# Nanobody design against a rhodanese-like protein

The target is a rhodanese-like domain-containing protein from Saprospirales. Its site is mostly helical: a leucine-rich stretch near the N terminus and a helix from later in the chain together present hydrophobic side chains alongside arginines and polar groups.

Target sequence: MANKAEQCPVSRWQLLKGLLNNLSPEAFRQVIATQPGITVIDVRTAEEFAANHIDGAINIDYLALDFLDCIEKLDPQRTYLVYCRSGRRSVRAATLMRNGGFKAVYHLDGGYANWDGEIPLSS

Starting nanobody (VHH): QVQLQESGGGLVQAGGSLRLSCAASGTREPKAVAGWYRQAPGKERELVAGIDYNAMGIYADSVKSRFTISRDNAKNTVYLQMNSLKPEDTAVYYCAADMDSTQQGMYWGQGTQVTVSS

The two are predicted to dock like this:
Amino acid sequence: MANKAEQCPVSRWQLLKGLLNNLSPEAFRQVIATQPGITVIDVRTAEEFAANHIDGAINIDYLALDFLDCIEKLDPQRTYLVYCRSGRRSVRAATLMRNGGFKAVYHLDGGYANWDGEIPLSS
Amino acid sequence: QVQLQESGGGLVQAGGSLRLSCAASGTREPKAVAGWYRQAPGKERELVAGIDYNAMGIYADSVKSRFTISRDNAKNTVYLQMNSLKPEDTAVYYCAADMDSTQQGMYWGQGTQVTVSS
């Protein structure tokens, strides 16, 4: 009877997310609109990014072997907006950036799956 | 191997105070994110307080203003000062830490019992 019941992933996620600057989709859009040239990082896979993404975002795949190398090339004094599909990868990515000395990192609460808006699908 | 050791639990009367300590061993890396959780009999484990490397703390609503989380990075130790204790605070308190930013899981202590009598 091997005991493999250990912590619920929710416990870790609650701690990590609670320490982040979480933005609603509306607040996320407001920051993008008011700060032209702000860096938005999509930490989803290249396939997810190619299919659809927030306009102007760059892709740094959290699951890729070179994720940390890519993050280390960024200027930690700048502001970053970070998102994934549902928030699980981006909570981890944002936590790594904050622990790595990044000054301002904001997380899209609920991820791209909750990315909605008044803008109709034009094509 | 990383190990977390809680201390400072015990029996205290309502209105009293306790200070919990969580010391890490088996690593030279300071804790990046740490937290205190508690679990009362028959209840789910819940987050009580969390702290990041820069000592920014978060708290459950039930303990705000009564509990203070802090850290001493030189000693690789995290503390939970618990004031104005209530019988509802009775639980096993667990220290937890996310020590490795390369996607490893949480490390947990064995827990320390806090009992608040009325």

Every structure and outcome here is a computational prediction, and none comes from an experiment. Residues are numbered sequentially along each chain, without an antibody numbering scheme.

In the starting model, binder V33, L47, M56, I58 and M106 share the coverage of target L15, L16 and L19. Binder D52 forms a salt bridge with target R98, and binder D98 with target R12. Framework residues Y37 and W108 meet target S11. Mutations are always in the binder, and each mutant is built from and compared with the incumbent, the best design so far.

## CDR residues around target R12 and the leucine patch

The mutant carrying G50T, D98F, S101R and G105F is disfavored by the calculation. In the incumbent, D98 pairs with target R12 and rests against L16, while the other mutated positions only graze the target. Phenylalanine cannot keep that salt bridge, which may contribute, but the mutant has no reliable pose in which to check.

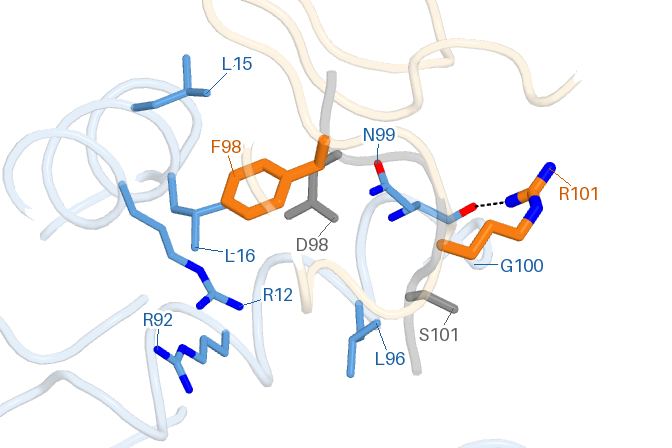
D98F and S101R near target R12, L16 and L96, with old side chains in gray, new ones in orange and target residues in blue. These views use one predicted model apiece and draw its polar contacts as dashes; the text counts only contacts that most of the models share.

Combining I51L with D98E gives a predicted loss. Binder I51 has only marginal contact with target L19. Glutamate keeps the charge of binder D98 but adds a methylene, so it may fit less well between target R12 and L16. The mutant's placement is too uncertain to confirm this.

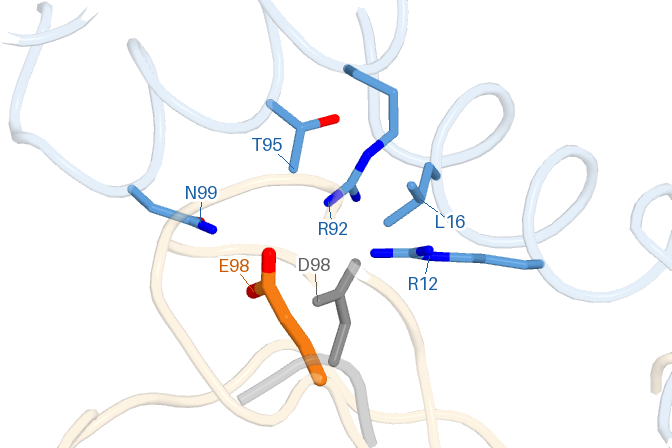
D98E laid onto the incumbent's pose, beside target R12, L16 and R92.

G50R with M106L is expected to hurt. Binder G50 lies at the edge of contact with target L15 and L19, and binder M106 leans on target R12 and L15. No dependable pose emerges. A long, charged arginine plausibly suits the leucines poorly, although replacing the flexible methionine could also matter.

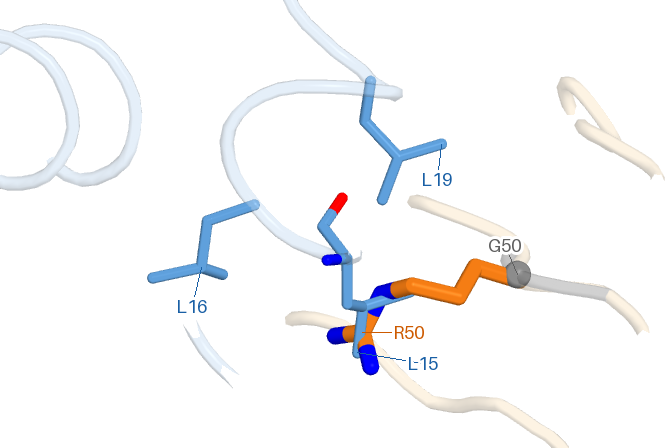
G50R overlaid on the incumbent's pose, with target L15, L16 and L19.

The pair T102S and G105M is predicted to be damaging. Binder T102 has no persistent target contact, and G105 only brushes target R12. These sparse contacts do not explain the result, and the new side chains cannot be placed with confidence.

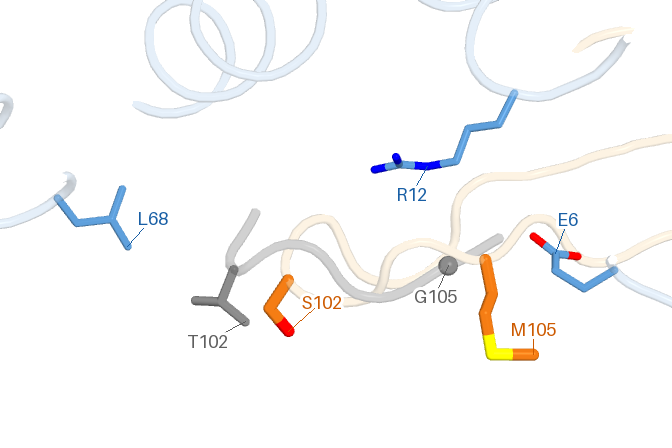
G105M and T102S, shown with target E6, R12 and L68.

The calculation disfavors G35S together with S101A. Beforehand, binder G35 just reaches target L15, and binder S101 just reaches target L96. Both mutations are chemically modest, and without a trustworthy model of the mutant complex the cause stays open.

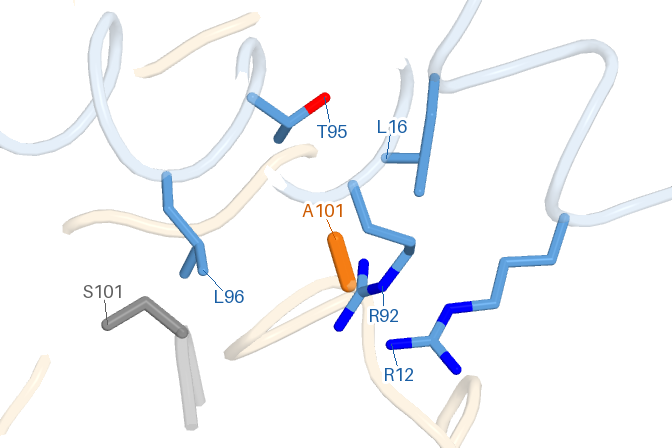
S101A laid onto the incumbent's pose, near target R92, T95 and L96.

G50D and I58R together bring a predicted loss. Binder I58 lies against target G18 and L19, with binder G50 close to the same leucine. The new contacts are unresolved, but both mutations put charge beside a nonpolar surface, where the cost of shedding water would probably go unrepaid.

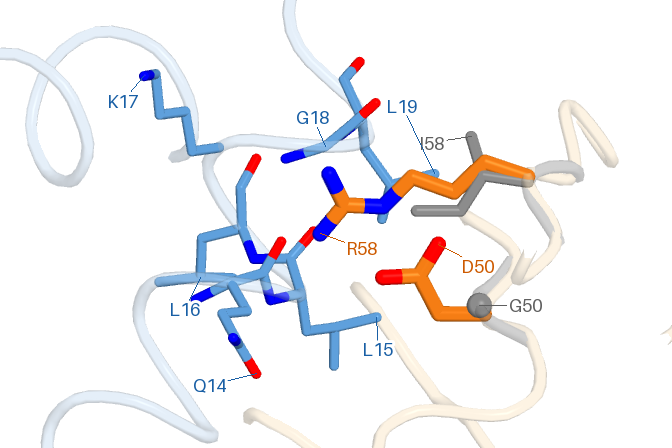
I58R and G50D overlaid on the incumbent's pose, along target Q14 through L19.

G105K alone is predicted to be damaging. It replaces a glycine that skims target R12, so repulsion between lysine and arginine is a reasonable inference, though no firm pose supports it. The starting design remains the incumbent.

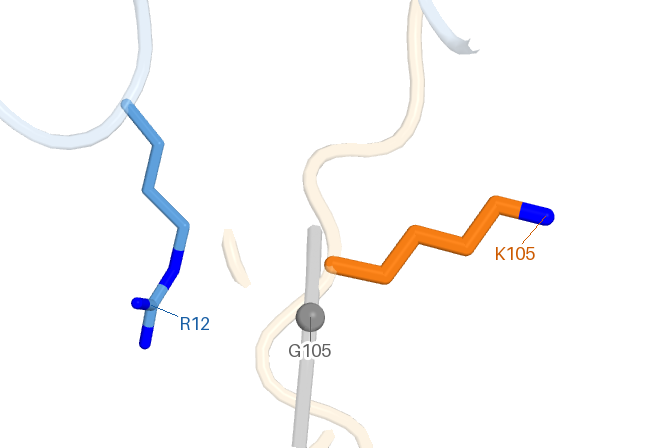
G105K beside target R12.

## The target's L15 to N21 stretch

M56K with I58L is favored by the calculation, and this mutant becomes the incumbent. Binder M56 rested on target L19, whereas K56 hydrogen-bonds to the backbone of that leucine and to target N21. Binder L58 keeps the contact with target G18 and L19. The pose shifts, and CDR3 gives up the contact of Q103 with target Y62 and the backbone hydrogen bond from Q104 to target R12. Lysine may suit the polar groups where the helix ends, but the gain cannot be assigned to either mutation.

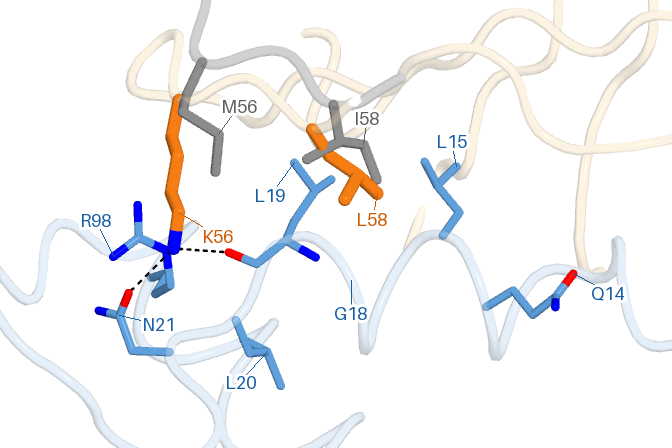
I58L and M56K with target G18, L19, N21 and R98.

K56G is predicted to be tolerated, leaving the design about level. Glycine loses the hydrogen bonds to target L19 and N21 and keeps only a faint contact with L19. Those bonds therefore seem dispensable, and the preceding gain may owe more to binder L58 or to removing methionine. The incumbent keeps K56.

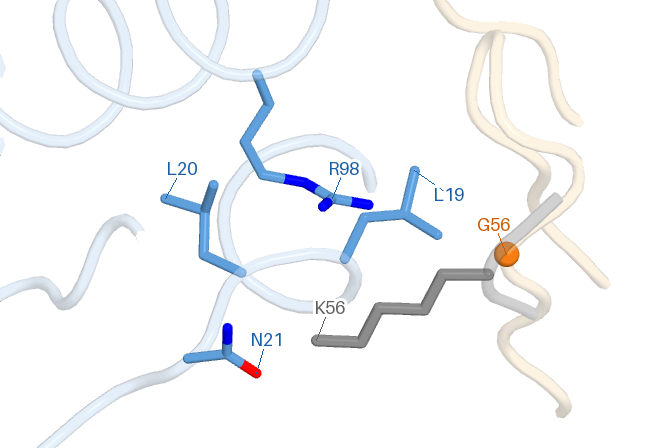
K56G near target L19, L20, N21 and R98.

G50P plus I51R produces a large predicted loss. Both original residues lie at the fringe of target L19, and binder G50 also approaches target L15. The mutant cannot be positioned reliably. Proline restricts the backbone and arginine replaces a hydrophobic side chain, so the pair may disturb the base of CDR2 itself.

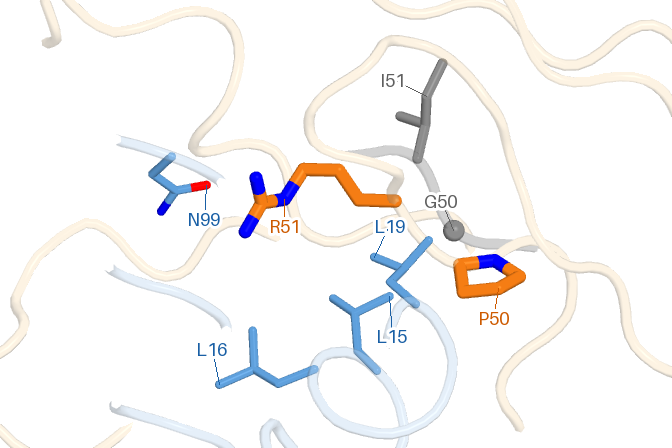
I51R and G50P laid onto the incumbent's pose, with target L15, L16, L19 and N99.

The mutant with G35W and M106D is expected to hurt binding. In the incumbent, M106 lies against target R12 and L15, and G35 only grazes that leucine. Aspartate removes a hydrophobic contact surface, while tryptophan demands far more room than glycine. Either could be responsible, and the modelled complex is too uncertain to decide.

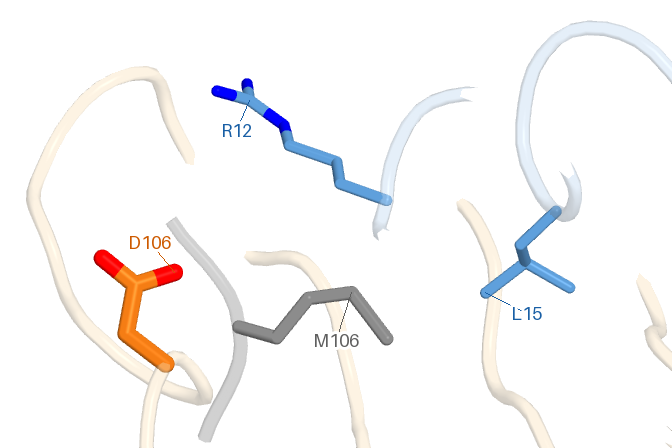
M106D overlaid on the incumbent's pose, next to target R12 and L15.

## The CDRs facing target R98 and N99

The combination of A32T, G50E, D52N and D100Y is strongly disfavored by the calculation. Binder A32 has slight contact with target N99, as does binder D100 with target R12 and L96. The clearer chemical costs lie in CDR2, where neutral N52 cannot retain the salt bridge to target R98 and E50 brings charge toward the leucines. With no credible pose, both explanations remain inferences.

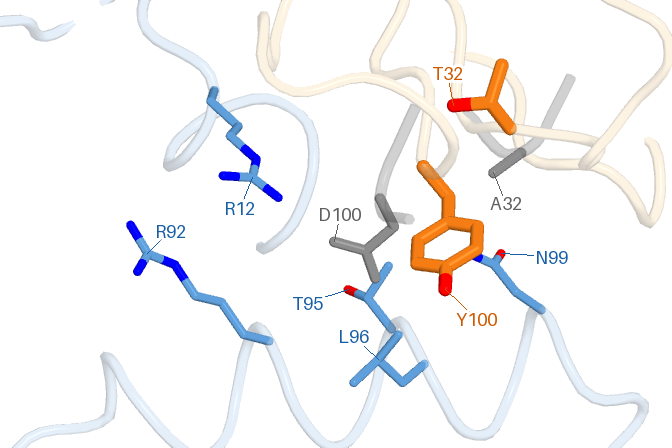
D100Y and A32T laid onto the incumbent's pose, near target R12, L96 and N99.

Y53T with Q104D is predicted to be advantageous, and both mutations are carried forward. Binder Y53 hardly engaged target N99, but the smaller T53 sits against it and forms a hydrogen bond. Binder Q104 had no lasting contact, while D104 comes just within reach of target R12. A short hydroxyl side chain seems well matched to the asparagine, and an acid near arginine may help too, but their effects are not separated.

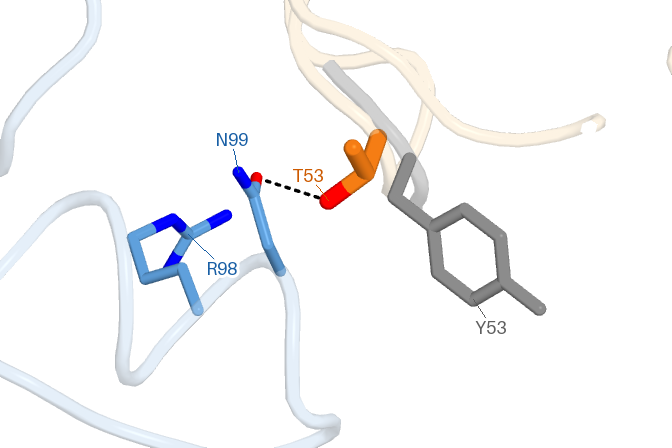
Y53T with target R98 and N99.

A predicted gain follows from A32F, V33I and D100L, making this mutant the incumbent. Binder I33 keeps valine's contacts with target L15 and L16 and extends to L19 and N99. Binder L100 trades the aspartate's hydrogen bond to target N99 for close packing against it. Position 32 has no stable target contact before or after.

The pose also shifts. Binder T53 adds a backbone hydrogen bond to target N99, binder D52 loses its packing against target L19, and binder K56 moves close to the like charge of target R98. Broader hydrophobic coverage plausibly outweighs these last two changes.

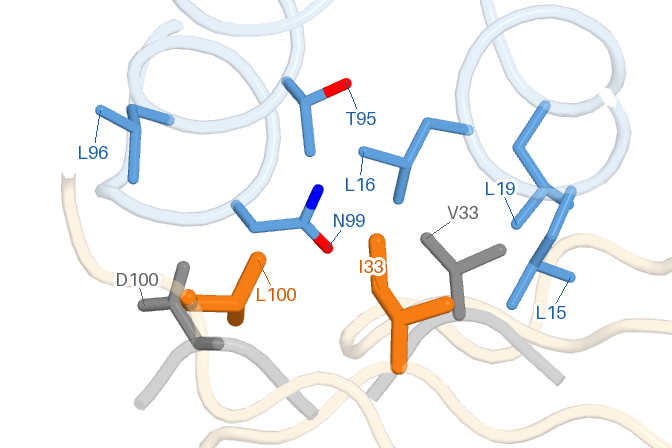
V33I and D100L among target L15, L16, L19 and N99.

G50H, T53A, G57L and L100V are together predicted to be severely damaging. In the incumbent, T53 and L100 both engage target N99, while G50 and G57 skirt target L19. Alanine removes the threonine hydroxyl, valine shortens the reach of position 100, and both glycines give way to bulky residues. No convincing pose distinguishes these possible causes, though this is another losing mutant that replaces G50.

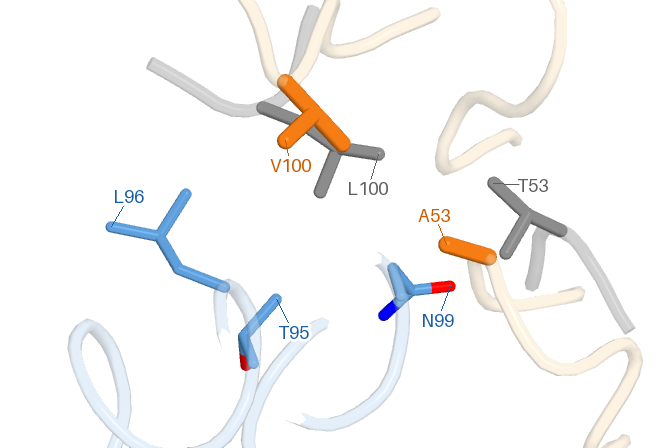
L100V and T53A overlaid on the incumbent's pose, with target T95, L96 and N99.

## Target R12 and the R92 to N99 helix

The calculation favors the set D98V, S101R, Q103L and G105E, and all four pass into the incumbent. Binder V98 gives up the salt bridge to target R12 but fits against R12 and L16. Binder L103, where glutamine only brushed target R12, makes a backbone hydrogen bond to it and nestles against target R92, T95 and L96. Binder R101 has no steady partner, E105 stays at the margin of target R12, and framework W108 gains contact with target Q7.

This region appears to reward aliphatic side chains, which can lie along the nonpolar stems of arginines as well as against leucines. The result also shows that a favored design needs neither an acid at binder position 98 nor glycine at 105.

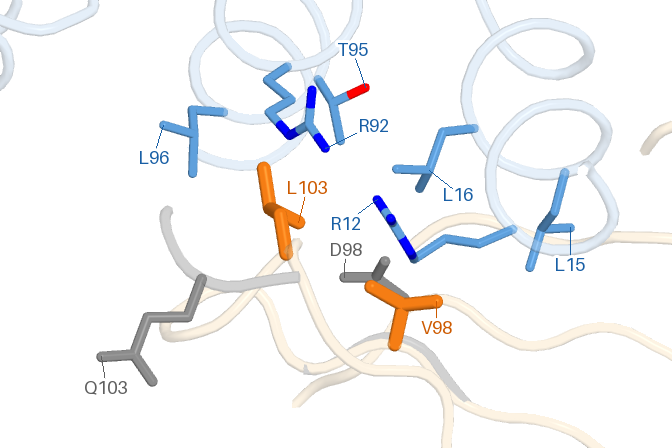
Q103L and D98V with target R12, L16, R92, T95 and L96, the old binder laid onto the new pose.

T102D on its own is expected to help, and it is kept. Neither threonine nor aspartate holds a target contact here, but nearby binder D104 gains a salt bridge to target R12. The benefit is probably indirect, through a changed loop conformation or added negative charge near an arginine-rich surface.

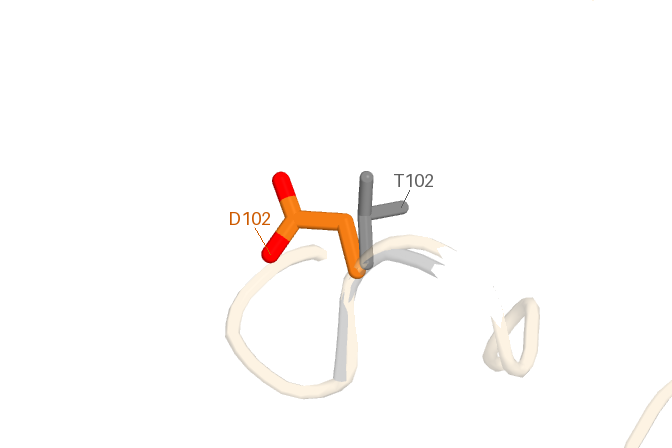
T102D, with no target residue close enough to be drawn.

Pairing T53I with V98A results in a predicted loss, so the incumbent stands. Binder I53 retains the packing and backbone hydrogen bond with target N99 but lacks threonine's side-chain hydrogen bond. Binder A98 loses contact with target R12 and scarcely reaches L16. Binder L103 picks up contact with target L16, apparently without making up the difference. Either mutation could account for the outcome.

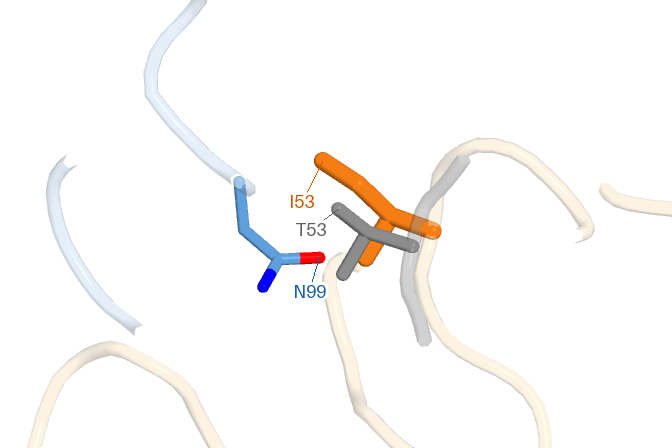
T53I beside target N99.

## The interface as a whole

The best design overall is the incumbent established by T102D. It carries A32F, V33I, Y53T, M56K, I58L, D98V, D100L, S101R, T102D, Q103L, Q104D and G105E. It represents a large predicted gain over the start, and its interface is modelled with confidence.

Final sequence: QVQLQESGGGLVQAGGSLRLSCAASGTREPKFIAGWYRQAPGKERELVAGIDTNAKGLYADSVKSRFTISRDNAKNTVYLQMNSLKPEDTAVYYCAAVMLRDLDEMYWGQGTQVTVSS

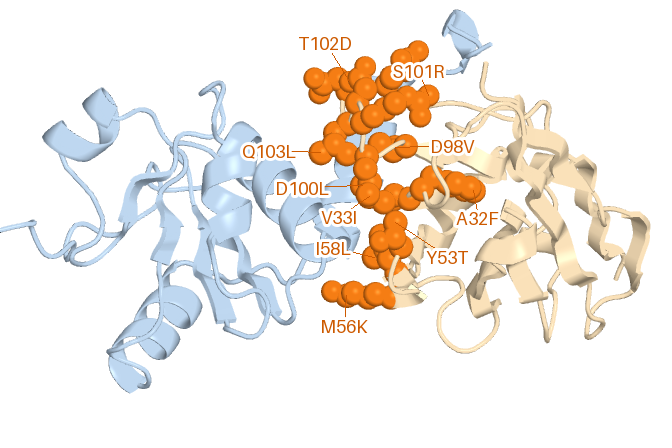
The whole final complex, with the target in pale blue, the binder in pale orange and side chains that differ from the start as orange spheres.

The predictions favor a binder with an aliphatic center. Binder I33 covers target L15 and L16, binder L58 covers target G18 and L19, and binder V98 meets target R12 and L16. On the other helix, binder L103 lies against target R92, T95 and L96, and binder L100 against target N99. Most of these residues arrive in groups, so the evidence supports the arrangement more firmly than any single choice.

Around that center, the favored design supplies matched polar partners. Binder T53 offers a small hydroxyl side chain to target N99, binder D52 pairs with target R98, and binder N54 hydrogen-bonds to that arginine's backbone. Binder D104 bridges target R12 and R92, and an acid at binder position 102 helps without direct contact. The framework also takes part: Y37 and W108 join CDR3 residue M106 at target S11, R45 pairs with target E6, and L47 rests on target Q14 and L15. Binder position 56 appears permissive, accepting lysine or glycine about equally.

The predictions argue against lysine at binder position 105, near target R12. More tentatively, because the mutations come in combinations, they discourage charge facing the leucine patch, loss of the T53 hydroxyl or the D52 charge, shrinking V98 to alanine, and replacing G35, I51 or M106. Every mutant that replaces binder G50 is disfavored, so glycine is the best-supported choice beside target L15 and L19.